Engineer: How does a binder cover a patch of greasy side chains while accommodating the charged residues around it? That is the problem at this largely helical site on phosphoenolpyruvate--glycerone phosphotransferase from Actinomycetes, and the starting design is a 66-residue minibinder.

Target sequence: MTGIVVVSHSRQLAGAAVDLTRRLMPASRVRLETAAGTAEGALGTDAMAIVEAVGRADDGEGVVVLMDLGSAVMSAQTAVEFLDPEVAERTRLLAAPLVEGLFAAYSAAGIGRDLDRVCAEAERAVEAKRRQLAD

Starting binder: GEEEKEERREALEALLELLQSIYGSFERWKQEVVDGGEPEELIQFFENALRNAAKEIADTKAQLAQ

Analyst: All structures and binding outcomes here are computed predictions, with nothing measured experimentally. On the binder's first helix, L18, L19, I22, F26 and W29 meet a nonpolar surface formed by target L20, L24, M25, V99, F103 and A104. On its second helix, L42, F45 and F46 gather around target S107 and I111. Binder E32, E38 and E56 form salt bridges with target R124, R113 and R23, respectively.

Engineer: Each step mutates the best binder so far, the current lead. Is predicted binding worse or better with K5R/L18T/R28A?

Analyst: Worse. All three lie in the first helix, where L18 rests against target V99, R28 grazes target Q132, and K5 has no lasting contact. The variant cannot be placed reliably on the target, and no single mutation can be blamed.

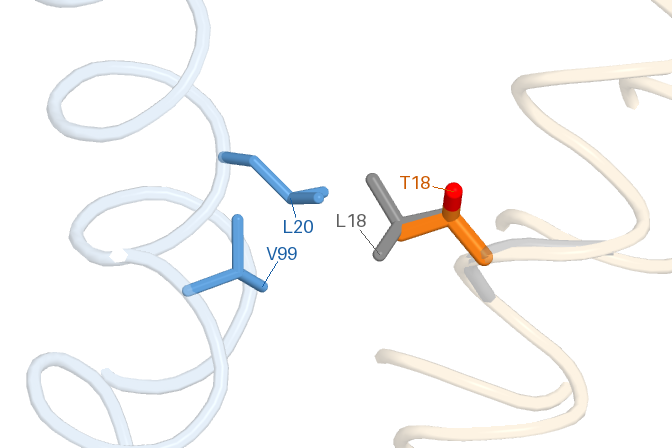
L18T near target L20 and V99, overlaid on the earlier design's pose, with the old side chain gray, the new one orange and target residues blue. Dashes in these pictures mark polar contacts in a single prediction; a bond that most other predictions lack is treated as absent in the text.

Engineer: Should N52M be considered a downgrade from the current lead?

Analyst: No, a predicted upgrade, and it is carried forward. In the second helix, N52 touches target L24 and hydrogen-bonds to its backbone. Methionine gives up that bond but lies against both target L24 and P26. Binder F45 also gains contact with target G110, and binder E56 with target L24. The broader packing may outweigh the lost bond in this setting.

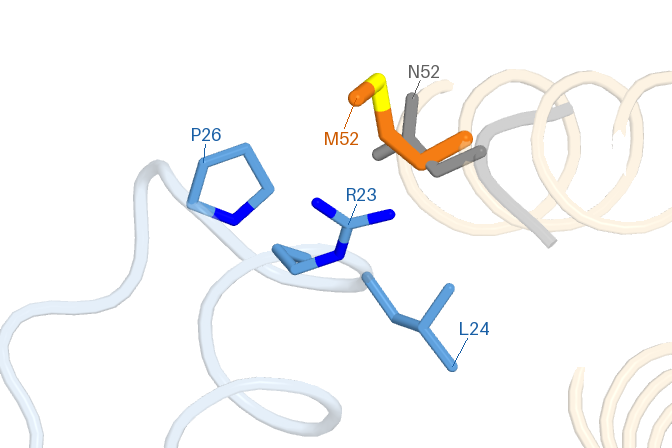
N52M beside target R23, L24 and P26.

Engineer: Does V33W/E38D/M52L bind more tightly than the current lead?

Analyst: No, it is predicted to bind far less tightly. Binder V33 only brushes target I111, loop residue E38 pairs with target R113, and M52 covers target L24 and P26. Added bulk, a shorter acid or a branched replacement for methionine could each interfere, but no dependable complex emerges to tell them apart.

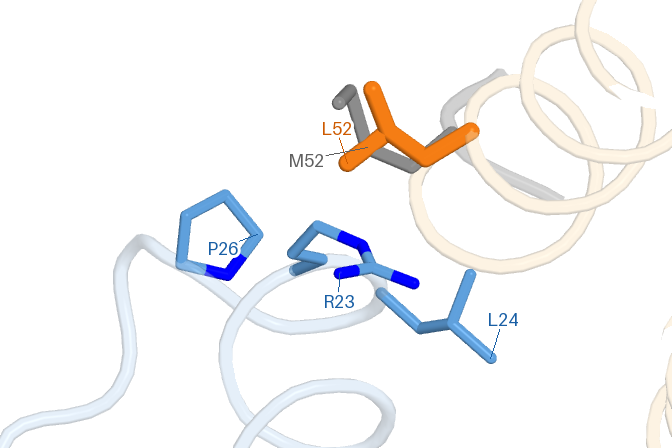
M52L with target R23, L24 and P26.

Engineer: In deciding what to keep, should we expect I22L to bind worse?

Analyst: Yes, far worse in the prediction. I22, in the first helix, fits against target L24 and F103, while the leucine variant's placement is uncertain. The two side chains are similarly greasy but branch differently, so shape may matter among these particular neighbors.

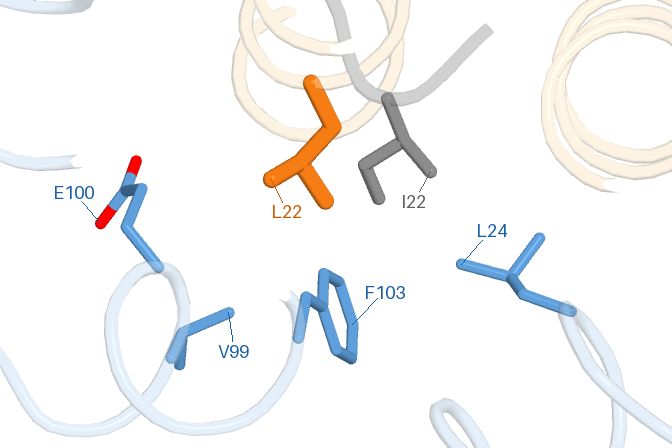
I22L among target L24, V99, E100 and F103.

Engineer: Compared with the current lead, does F26I/N48F/A53V improve binding?

Analyst: No, predicted binding declines sharply. Binder F26 lies over target L24 and M25, whereas N48 and A53, on the second helix, only skim target P26 and L24. Losing the aromatic ring is a plausible cause, as is crowding from the other two mutations. The new contacts are unresolved.

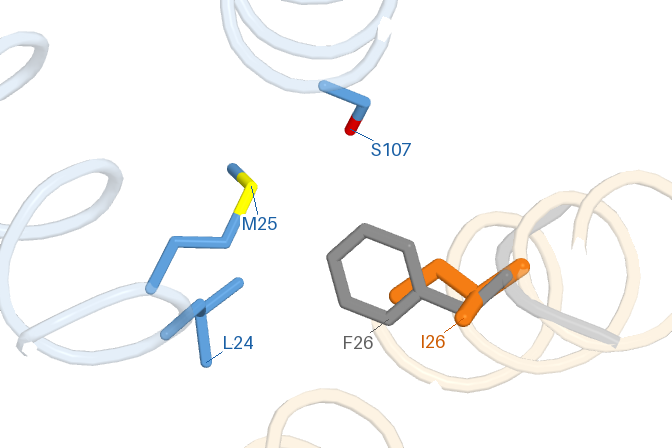
F26I overlaid on the earlier design's pose, with target L24, M25 and S107.

Engineer: Suppose someone swaps in L42A/F45K/F46W. Is that an upgrade?

Analyst: No, a large predicted downgrade. All three original side chains touch target I111, and F45 also reaches target M25, S28, S107 and G110. No trustworthy arrangement emerges for the variant. Putting a charge in place of that broad ring could be costly, though this step does not isolate it.

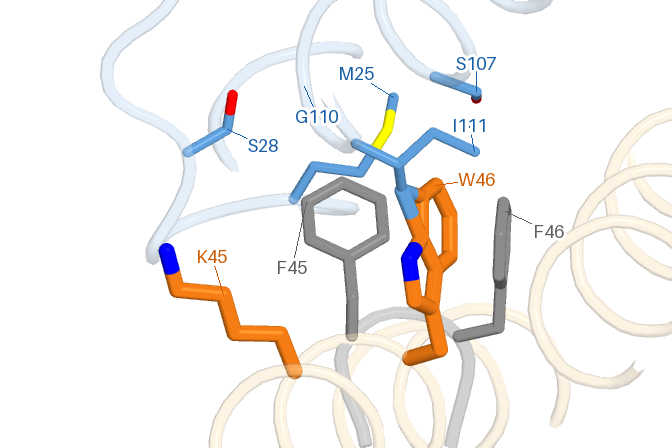
F45K and F46W with target M25, S28, S107, G110 and I111.

Engineer: Is binding worse or better with E38Q alone?

Analyst: Much worse, as computed. Glutamine is about the size of glutamate but lacks the negative charge that pairs this binder loop with target R113. The variant has no well-defined position on the target, which suggests that the salt bridge helps anchor the binder.

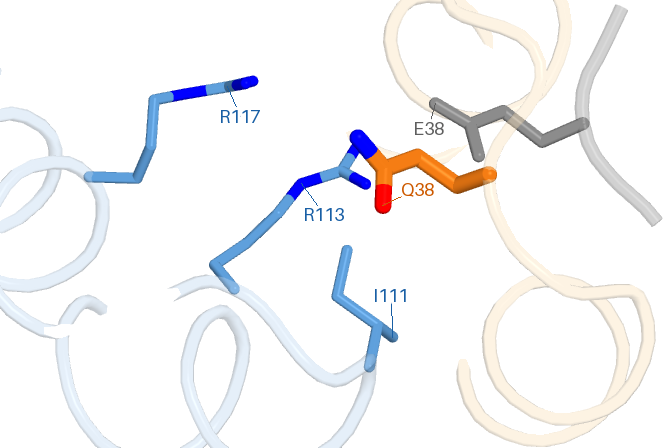
E38Q overlaid on the earlier design's pose, near target I111, R113 and R117.

Engineer: Does L18Y/I22V/A49S count as a downgrade?

Analyst: Yes, a large one for predicted binding. In the current lead, I22 meets target L24 and F103, L18 now just grazes target V99, and A49 brushes target L24 and M25. Valine might underfill the space at position 22, but the variant's geometry is uncertain and either companion could contribute.

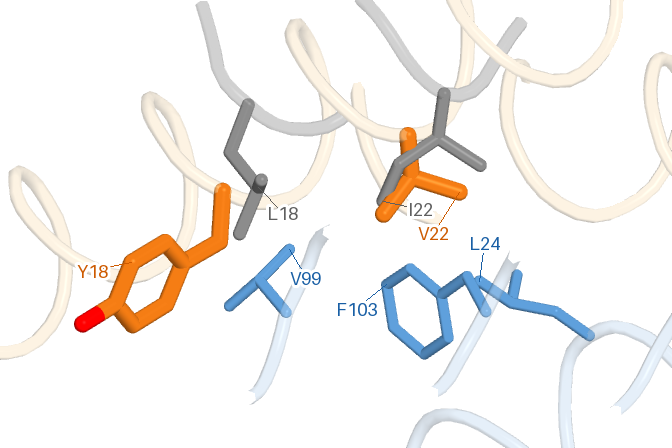
I22V and L18Y beside target L24, V99 and F103.

Engineer: Does W29N/A49T/M52L hold the target more tightly?

Analyst: No, far less tightly by prediction. Binder W29 spans target F103, A104 and S107, a surface that a small polar asparagine probably cannot cover. The other mutations alter the second helix beside target L24. With no reliable bound structure, their shares remain unknown.

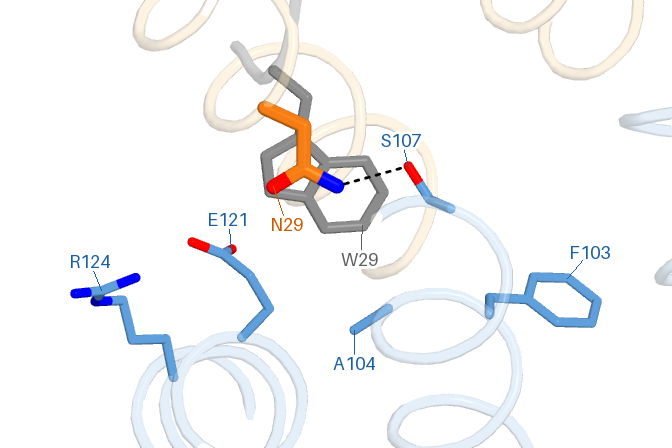
W29N with target F103, A104, S107, E121 and R124.

Engineer: Should L42N bind worse than the current lead?

Analyst: No, it is expected to bind far better, and it joins M52 in the current lead. Both leucine and asparagine at this second-helix position lie against target I111, so the contacts do not explain the gain. A small polar amide may better suit a spot near charged target R113.

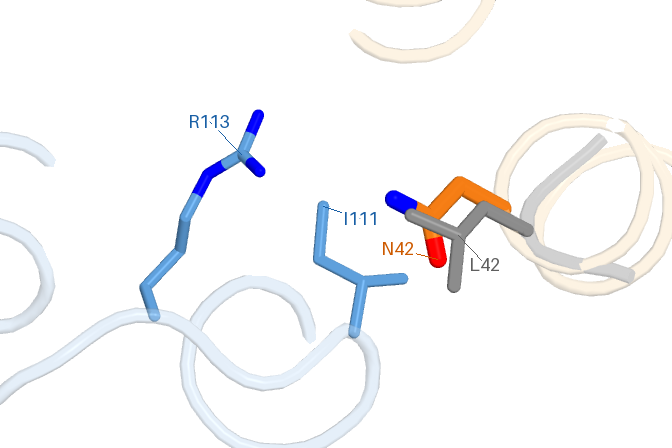
L42N beside target I111 and R113.

Engineer: Against that new lead, does N42I improve binding?

Analyst: No, modelled binding declines, so N42 stays. Isoleucine still touches target I111. Both it and leucine trail asparagine, which suggests that a greasy target neighbor does not always call for a greasy partner.

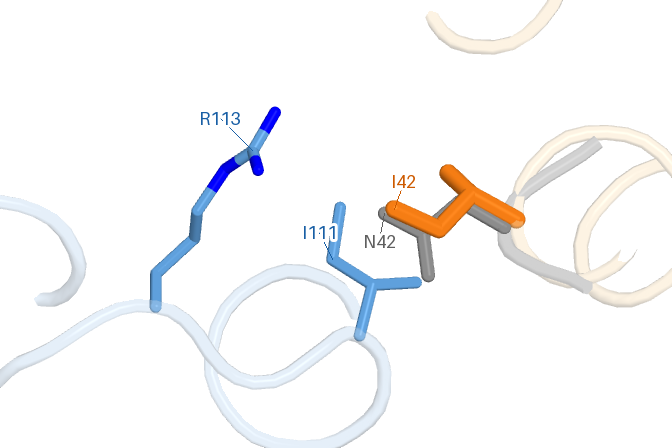
N42I beside target I111 and R113.

Engineer: Suppose E38H/N42L/F45I goes in. Is that an upgrade?

Analyst: No, a steep predicted downgrade, with no settled placement. It removes the acid facing target R113, restores leucine beside target I111, and replaces the ring covering target M25, S107, G110 and I111. Earlier single mutations make the first two changes suspect, while the cost of F45I itself is unknown.

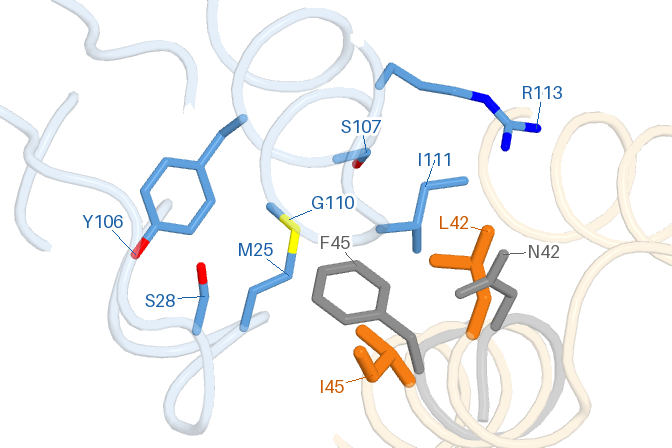
F45I and N42L overlaid on the earlier design's pose, with target residues including M25, S107, I111 and R113.

Engineer: Is binding worse or better with F26Y/E38D/F46S?

Analyst: Far worse, the prediction says. Binder Y26 keeps target L24 but loses M25, and S46 gives up the contacts with target S107 and I111. D38 retains the salt bridge to target R113. Elsewhere, binder W29 loses target F103 and A104, while F45 trades target S107 for S28. The likely problem is eroded packing, for which a surviving charge pair cannot compensate.

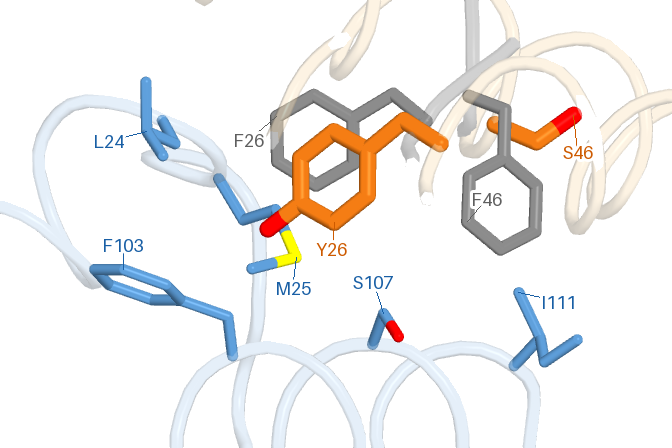
F26Y and F46S with target L24, M25, F103, S107 and I111.

Engineer: Should we regard K5R/M52N/K55R as a downgrade?

Analyst: No, essentially a lateral move in predicted binding, and the current lead stands. Binder positions 5 and 55 have no persistent target contact with either lysine or arginine. N52 loses target P26 but recovers the hydrogen bond to the backbone of target L24, and binder L18 settles against target V99. These changes may roughly cancel.

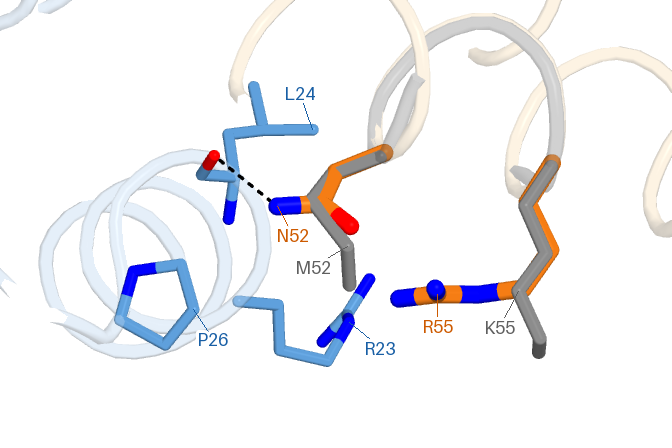
M52N and K55R with target R23, L24 and P26.

Engineer: Does L18T/I22L/R28G bind more tightly than the current lead?

Analyst: Yes, more tightly as modelled, and all three first-helix mutations are kept. T18 grazes target L20 and V99 just as leucine does, and position 28 has no stable contact either way. L22 keeps target F103 but releases target L24, which binder L19 now touches.

I22L alone is strongly unfavorable in the earlier lead. Its companions, or the presence of N42, may let the helix sit differently, but no individual mutation can take the credit.

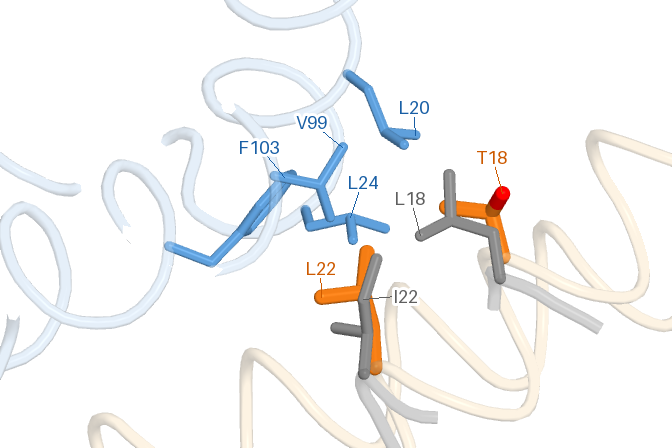
I22L and L18T among target L20, L24, V99 and F103.

Engineer: Should F46W on its own bind worse?

Analyst: Yes, predicted binding is far worse. F46, on the second helix, nestles against target S107 and I111, and the tryptophan variant finds no convincing fit. Since both residues are aromatic, the larger ring system probably does not suit the available space.

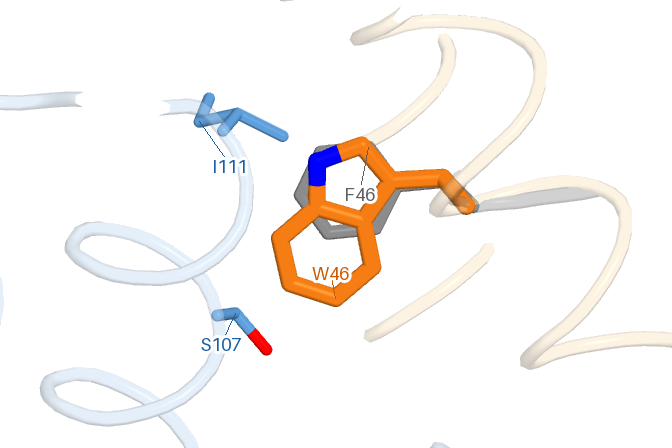
F46W overlaid on the earlier design's pose, beside target S107 and I111.

Engineer: Compared with the current lead, does M52N alone improve binding?

Analyst: No, predicted binding is on a par, and M52 stays. Asparagine again exchanges contact with target P26 for a hydrogen bond to the backbone of target L24. Methionine's earlier advantage therefore seems to depend on the rest of the binder.

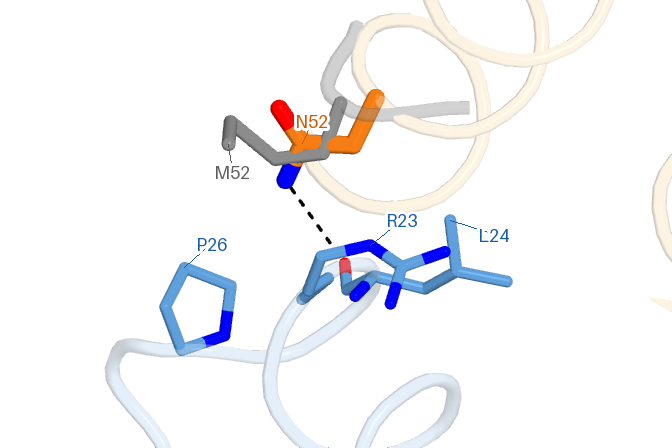
M52N beside target R23, L24 and P26.

Engineer: Which design is best overall?

Analyst: The one carrying L18T/I22L/R28G/L42N/N52M. It is predicted to bind far better than the starting design, and its interface is modelled with confidence.

Final binder: GEEEKEERREALEALLETLQSLYGSFEGWKQEVVDGGEPEENIQFFENALRMAAKEIADTKAQLAQ

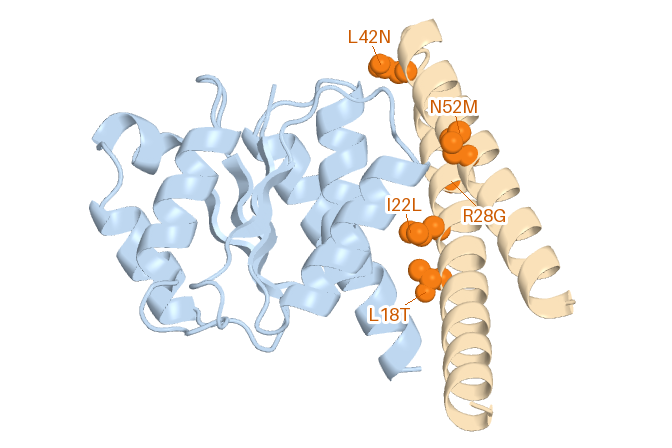
The whole final complex, with the target pale blue, the binder pale orange and side chains that differ from the start as orange spheres.

Engineer: What does this target want from a binder?

Analyst: The predictions favor an aromatic core: binder F26 on target L24 and M25, W29 across target F103, A104 and S107, and F45 and F46 around target S107 and I111. Every variant that alters one of these rings fares much worse, although only F46W is isolated. Binder L15, L19 and L22 extend the nonpolar cover over target L20, L24 and F103, and the preferred branching at position 22 appears to depend on context.

Around that core, they favor acids facing the target's arginines. The clearest case is binder E38 with target R113. The bridges from E32 to target R124 and from E56 to target R23 persist but are never varied, and E32 also sits near the like charge of target E121. At binder position 42, small polar asparagine is preferred over leucine or isoleucine. Position 52 accepts either methionine's packing or asparagine's hydrogen bond in the final design.

The changes to avoid, on these predictions, are neutralizing E38, enlarging F46 and putting a branched greasy residue at position 42. Shrinking the core rings or introducing a charge among them also looks risky, though that evidence comes only from combined mutations.